The target was prefoldin subunit beta from Thermoproteaceae.

Target sequence: MSSLPPSVRADLEKLQELDTQLQSLLLKKQQYEAELKDIDRAISEIEKLAPDAKLYKAVGTFLILVNKDQAMQDLKDRKELLDLHIKTLAKQEQMLRKQMSDIEARVNSLMQGGSVGAGAAPGGG

Starting minibinder sequence: MLSRRELIRERVKEVAEDLPEKYGGVATILPIPREDDDDETGFEFLIIARKDITEEEVAELAREIIEALRALQ

Every structure and every effect on binding described here was computed rather than measured, and reflects how a structure prediction model judged the interface.

The first round changed the binder's F45→M, and predicted affinity held about level. Position 45 sat on the binder's second strand, where its backbone hydrogen bonded to the backbone of target A58. Methionine kept that bond and added some side-chain contact with A58. A bond between backbones does not need any particular side chain, which may be why a flexible, nonpolar substitute was tolerated here. With no clear gain, the starting sequence remained the best design so far.

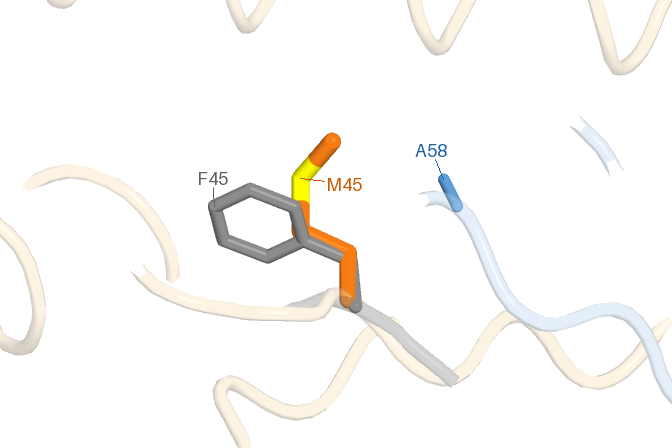
F45→M beside target A58, with the old side chain in gray, the new one in orange and the target's residues in blue. These views use one predicted model apiece and draw its polar contacts as dashes; a bond that most other predictions lack is treated as absent in the text.

The next variant, I32→G, had far lower predicted affinity than the best design so far. I32, on the binder's first strand, had only grazed L75 on a target helix, yet without it the model could not place the binder with confidence. So faint a contact hardly explains so large a loss. Glycine removes a branched, nonpolar side chain and loosens the backbone, so the damage may have been to the strand itself. Isoleucine stayed.

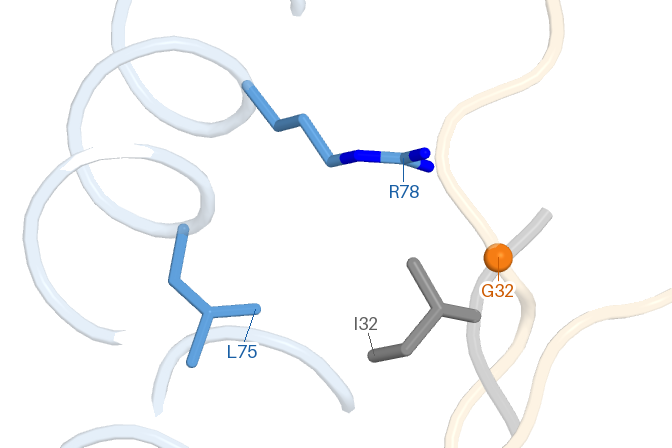
I32→G laid onto the earlier design's pose, with target L75 and R78.

With F45→W, the binder was expected to bind more weakly. Phenylalanine had sat at the backbone hydrogen bond to target A58, and the tryptophan variant gave no reliable pose in which to look for that bond. Since the slimmer methionine had been tolerated, one plausible reading is that tryptophan's rigid double ring was too bulky for the spot. The change was dropped.

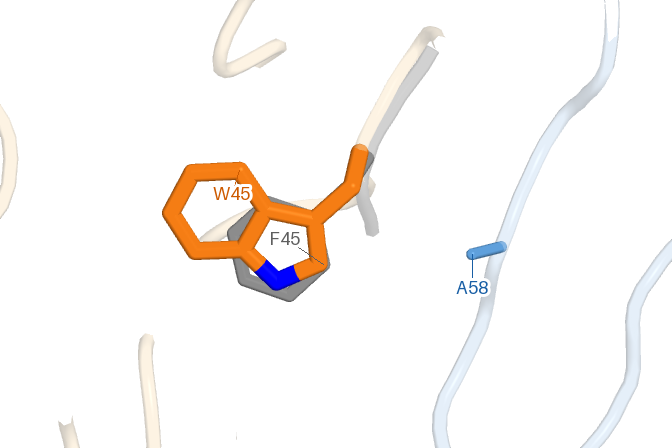
F45→W next to target A58.

As a result of E44→Q, predicted affinity fell. E44, on the binder's second strand, had rested against target K57 and V59 and formed a salt bridge with K57. Glutamine is nearly the same shape but has no charge, and it kept only the V59 contact. New contacts appeared elsewhere, from binder L30 to target E45, binder P33 to target I39 and binder F45 to target A58, but they did not make up the difference. The negative charge was probably what mattered, and glutamate was retained.

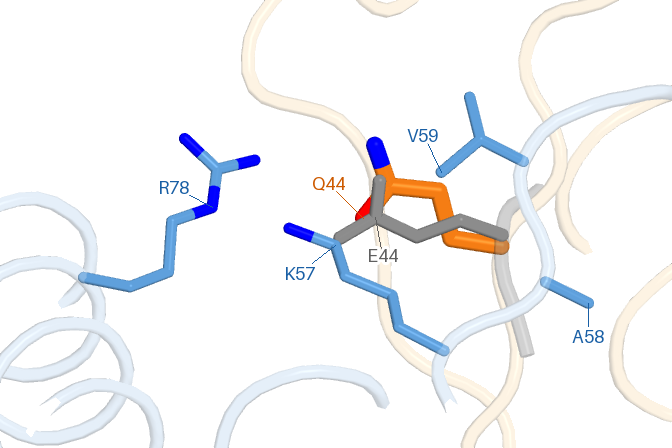
E44→Q among target K57, A58, V59 and R78.

The A59→L variant came out similar to the best design so far in predicted affinity. Alanine, on the binder's second helix, had only just reached L63 on a target strand, while the longer leucine settled against it. Two leucines make a chemically natural pair, but the added contact brought no clear benefit, and the change was not kept.

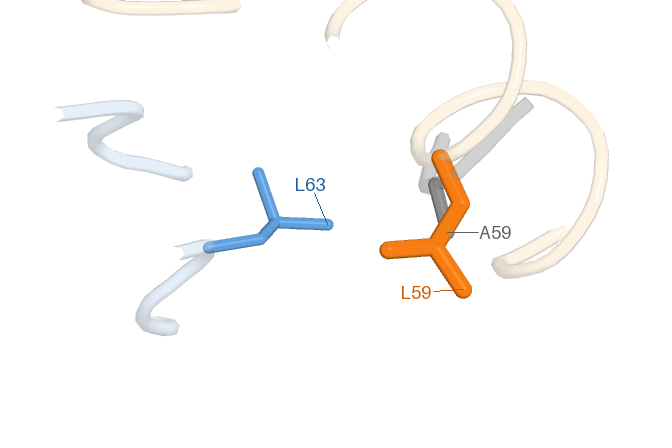
A59→L alongside target L63.

Once R5→K/R9→Q was in place, binding was expected to weaken. Both arginines lay on the binder's first helix and faced an acidic stretch of target helix. R5 had formed a salt bridge with target E35, and R9 had formed one with D38 while leaning on A34. The variant could not be placed confidently. Lysine keeps the positive charge with less reach and fewer hydrogen bond donors, and glutamine gives up the charge altogether. Either could have weakened the pairing, and this round could not separate them. Both arginines stayed.

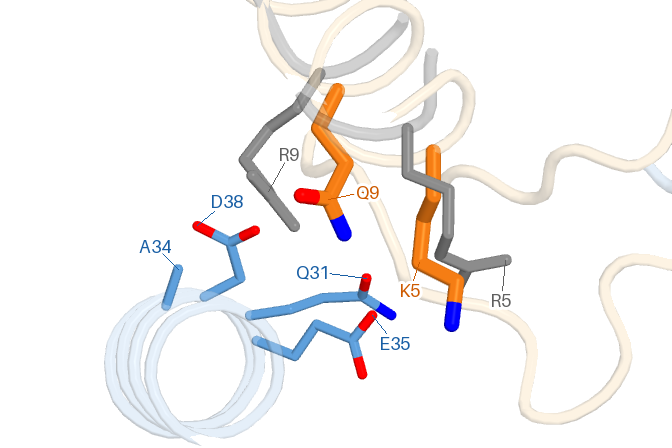
R5→K/R9→Q laid onto the earlier design's pose, with target Q31, A34, E35 and D38.

The change S3→T raised predicted affinity. Position 3 lay in the loop just before the binder's first helix, and neither serine nor threonine made a steady contact with the target in this round. The new contact was some way off, between binder L30 and target E45, so the contacts do not really explain the gain. Threonine keeps serine's hydroxyl and adds a methyl group, which might have subtly altered how the helix began. This variant became the best design so far.

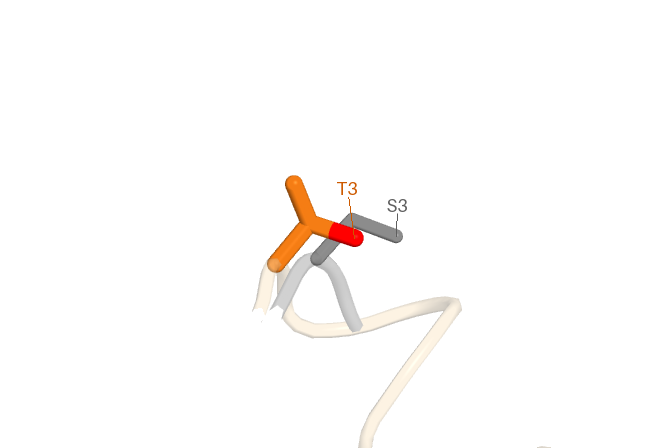
S3→T, with no target residue close enough to be drawn.

For E55→D, predicted affinity was about the same as that of the new best design. Glutamate, on the binder's second helix, had been only loosely in touch with target Y56 and L63. The shorter aspartate formed a salt bridge with target K54 and both hydrogen bonded to and rested on Y56, while binder L46 picked up target L75. Polar groups must give up water to pair with each other, which may be why these promising contacts yielded no net gain. The design kept E55.

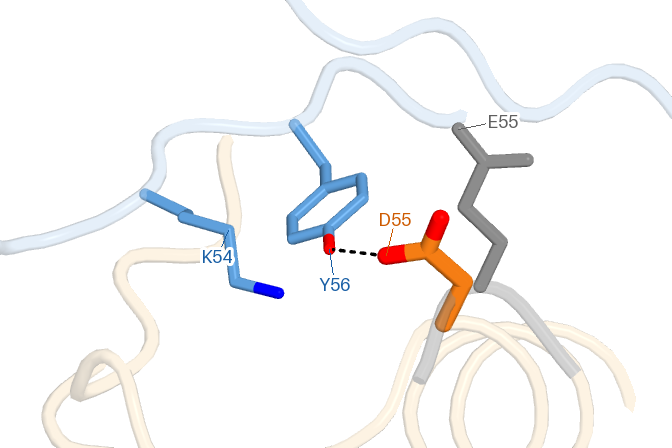
E55→D with target K54 and Y56.

Making I47→F was expected to reduce binding. Position 47, on the binder's second strand, kept its backbone hydrogen bond to target Y56, and the new ring reached target L63. Binder P33 also gained a contact with target D38, as did binder A62 with target L63. However, binder R9 lost its packing against target A34, and binder I66 came away from target G60. Those scattered shifts suggest that the ring nudged the whole binder out of its preferred seat. Isoleucine, whose branched shape suits a strand, was kept.

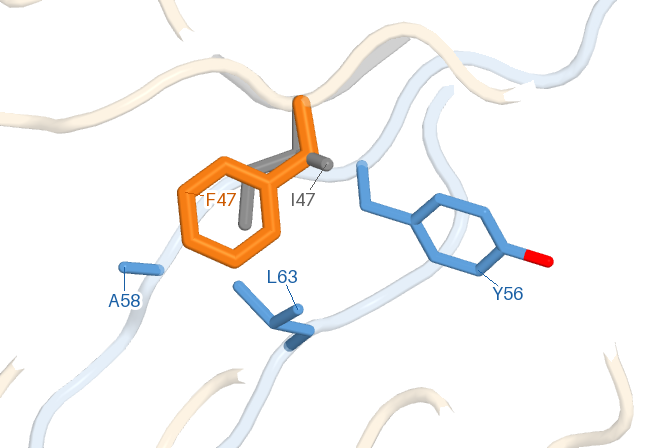
I47→F with target Y56, A58 and L63.

With R9→I/V58→M, predicted affinity dropped sharply. Binder R9 had been hydrogen bonding to the backbone of target A34, lying against A34 and D38, and forming its salt bridge with D38. V58, on the binder's second helix, had rested on target Y56 and L63. No dependable pose emerged for the variant. Isoleucine can supply neither arginine's charge nor its side-chain hydrogen bonds, and this was the second setback involving R9. That made it a natural suspect, though methionine may have contributed too. Neither change was carried forward.

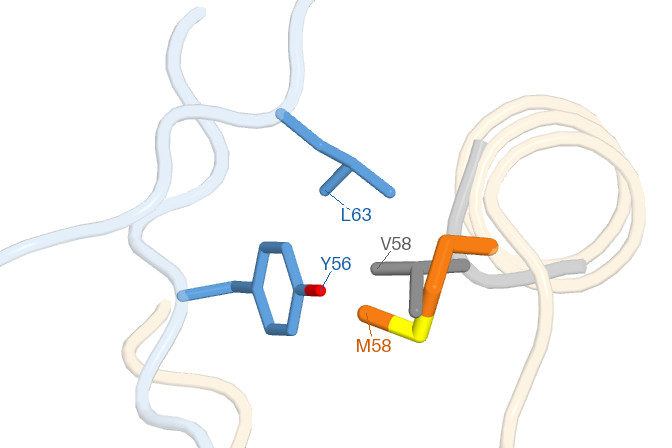
V58→M beside target Y56 and L63.

The A62→F variant had lower predicted affinity than the best design so far. Alanine, on the binder's second helix, had made only a glancing contact with target A58. Phenylalanine spread across target A58, T61 and L63, but binder I66, a turn further along the helix, lost its contact with target G60. The ring may have acted as a wedge, touching more of the target itself while propping the helix away. It was set aside.

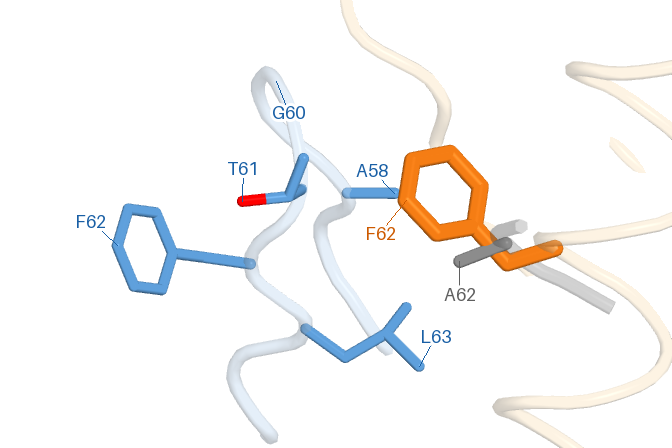
A62→F among target A58, G60, T61, F62 and L63.

After I32→K, binding was expected to be much weaker. In the best design so far, binder I32 rested against target L75, and with lysine there the model found no convincing arrangement. A charged tip is a poor partner for leucine, and target R78 nearby carried the same charge. Glycine and lysine had now both fared badly, suggesting that the position needed a nonpolar side chain with some bulk, for the contact, for the strand or for both. I32 remained.

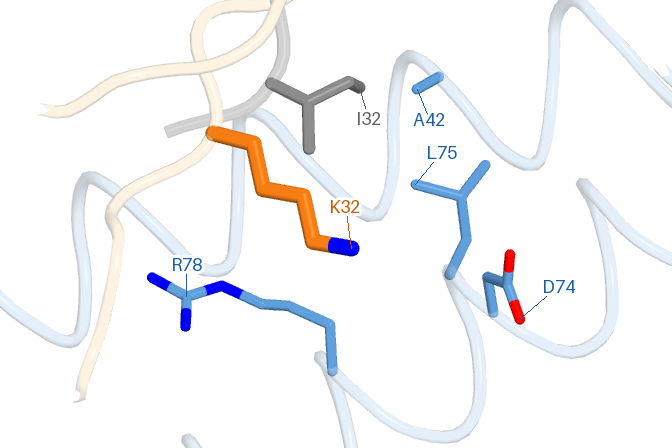
I32→K laid onto the earlier design's pose, with target A42, D74, L75 and R78.

The following round tried F45→M again, now alongside T3, and predicted affinity decreased. As before, methionine preserved the binder's backbone hydrogen bond to target A58 and added side-chain contact with it. The contacts do not explain why a change that had been neutral in the starting design was a loss here. Neither methionine nor tryptophan had improved on phenylalanine, so it stayed.

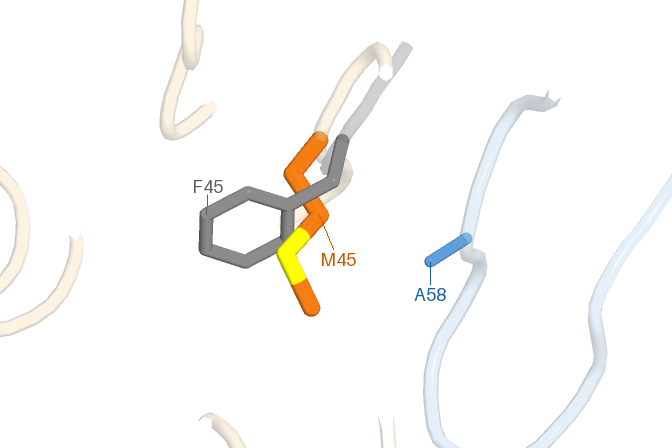
F45→M in the design carrying T3, next to target A58.

Variant E6→Q/V58→K showed higher predicted affinity than the best design so far. On the binder's first helix, E6 had made no lasting contact, whereas glutamine lay against target Q31. Removing a negative charge may also have helped near the acidic E35 and D38 of the target. On the second helix, lysine kept valine's contacts with target Y56 and L63, as its long hydrocarbon stem can cover nonpolar surface while the charged tip stays in water. Binder I47 also gained contact with target A58, and binder A62 with target T61. Neither change could be credited alone, and both went into the new best design.

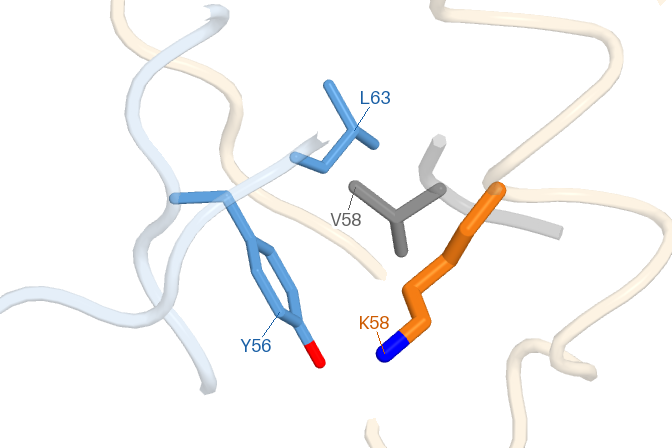
V58→K against target Y56 and L63.

With L46→V/I48→L, the binder was expected to bind far more weakly. Both positions lay on the binder's second strand, where L46 had rested on target K57, and I48 on target E45 and L49. The model could no longer settle on a pose. These changes look mild, but valine is shorter than leucine, and leucine branches at a different point from isoleucine. The fit on this face of the strand probably depended on shape as well as nonpolar character, although either change could have been responsible. Both were discarded.

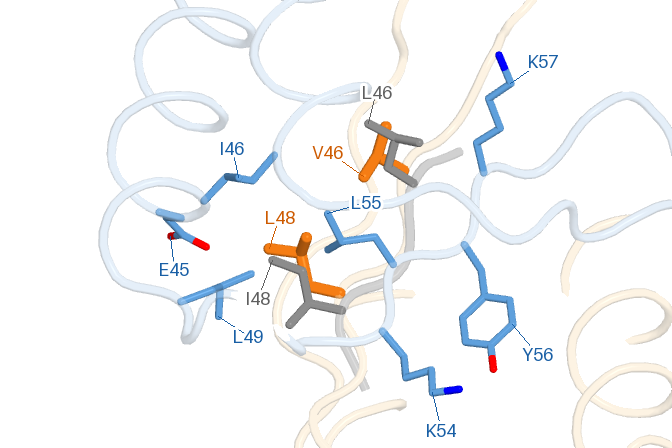
L46→V/I48→L with target E45, I46, L49, K54, L55, Y56 and K57.

The change A62→T lowered predicted affinity. By this stage, the binder's alanine sat against target T61, F62 and L63. Threonine kept only L63, and binder I66 again lost target G60, just as it had with phenylalanine. Threonine is a less comfortable helix residue than alanine, but the shared pattern pointed to a lack of room for larger side chains. It was not adopted.

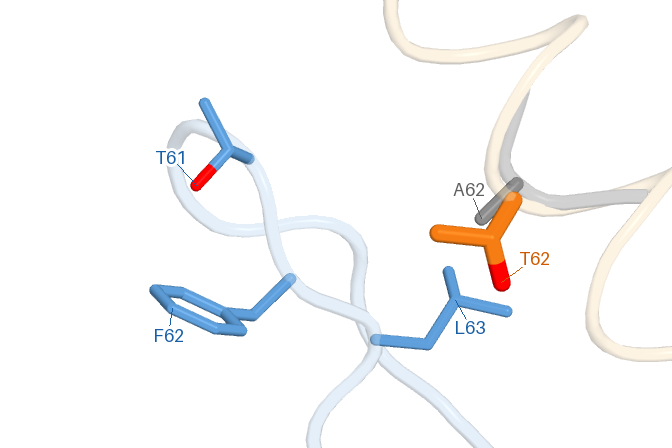
A62→T with target T61, F62 and L63.

For P31→R, predicted affinity was far below that of the best design so far. P31, on the binder's first strand, had merely brushed target D38. Arginine might seem a good partner for an aspartate, but the variant had no trustworthy pose. The slight original contact does not account for that, and proline's restraint on the backbone may have been its real contribution. Proline was kept.

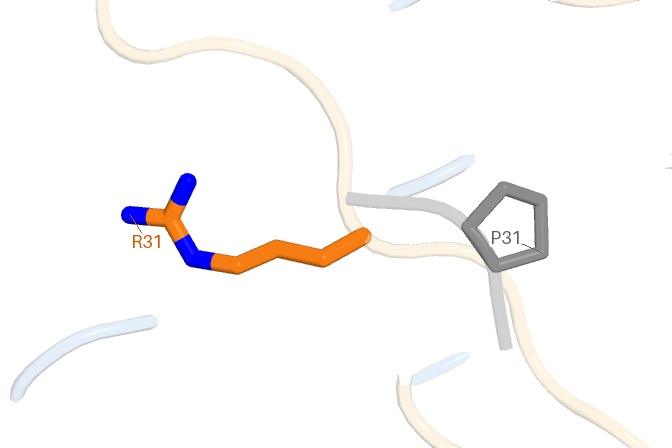
P31→R laid onto the earlier design's pose, with no target residue close enough to be drawn.

Once P33→R was introduced, binding was expected to fall steeply. Further along the same binder strand, P33 had nestled against target E35 and I39, and the arginine variant could not be positioned with confidence. A compact, nonpolar ring suits a neighbor like isoleucine, while a long, charged side chain loses both that fit and the backbone rigidity. Nearby acidic residues were apparently not enough to make arginine welcome, and P33 stayed.

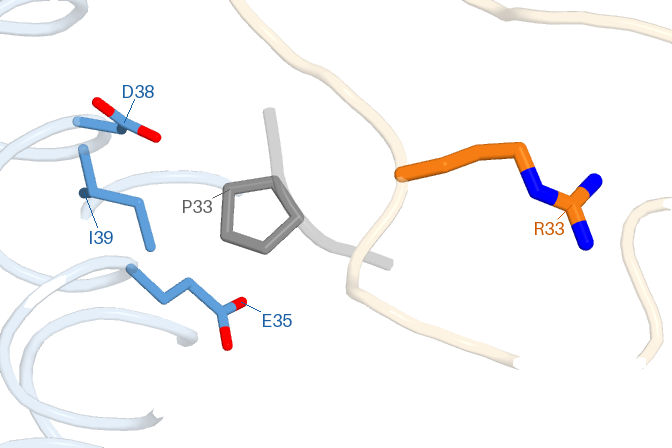
P33→R with target E35, D38 and I39.

As a result of A62→G, predicted affinity rose. Alanine on the binder's second helix had pressed against target T61, F62 and L63, whereas glycine only skimmed G60, T61 and L63. Glycine usually costs a helix some stability, but with no side chain it may have let this one sit more comfortably against the target's loop and strand. That reading fits the whole series, since threonine and phenylalanine had both done worse than alanine. The change was kept.

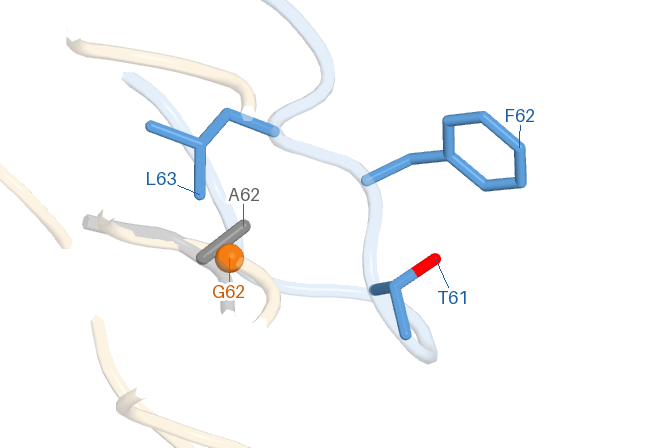
A62→G with target T61, F62 and L63.

That variant was the best design overall. It carried S3→T/E6→Q/V58→K/A62→G, had a confidently modelled interface, and was predicted to bind far better than the starting design.

Final minibinder sequence: MLTRRQLIRERVKEVAEDLPEKYGGVATILPIPREDDDDETGFEFLIIARKDITEEEKAELGREIIEALRALQ

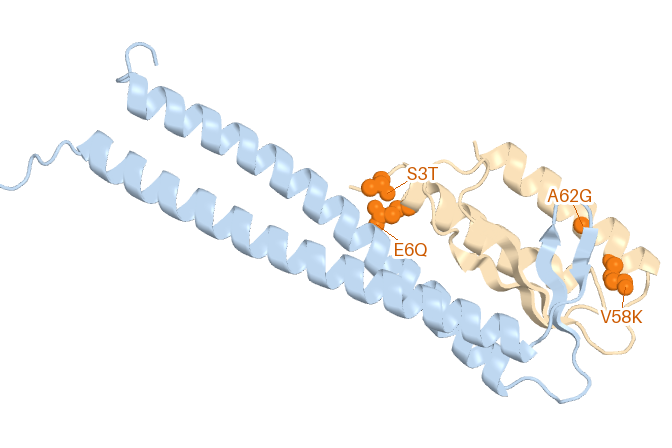
The final complex, with the target in pale blue, the binder in pale orange and the side chains that differ from the start as orange spheres.

For this target, the predictions favored a binder built around strand pairing, with the backbones of binder F45, I47 and A49 hydrogen bonded to target A58, Y56 and K54. Phenylalanine at 45 and isoleucine at 47 did better than bulkier rings. Well-fitted nonpolar side chains completed this region, with binder L46 on target K57 and binder I48 on target E45 and L49. On the binder's first strand, L30 lay against target R41, A42 and E45, I32 against L75, and P33 against E35 and I39. The predictions favored keeping that isoleucine and the prolines at 31 and 33.

Charge was favored in specific places. Binder R5 and R9 paired with target E35 and D38, with T3 and Q6 meeting target Q31 beside them in the final model. Binder position 44 preferred an acid, which paired with target K57 at the start and R78 at the end. Target Y56 and L63 offered a surface for hydrocarbon, covered between them by binder I47, I53, L61 and probably the stem of K58. Binder position 62 did best with no side chain at all, with I66 resting on target T61 nearby.

The predictions argued against putting positive side chains at binder positions 31 to 33, disturbing the arginine pair, reshaping 46 and 48 together, or adding bulk at 45, 47 or 62. Extra contacts alone were a poor guide, since several changes that added them left predicted affinity unchanged or lower.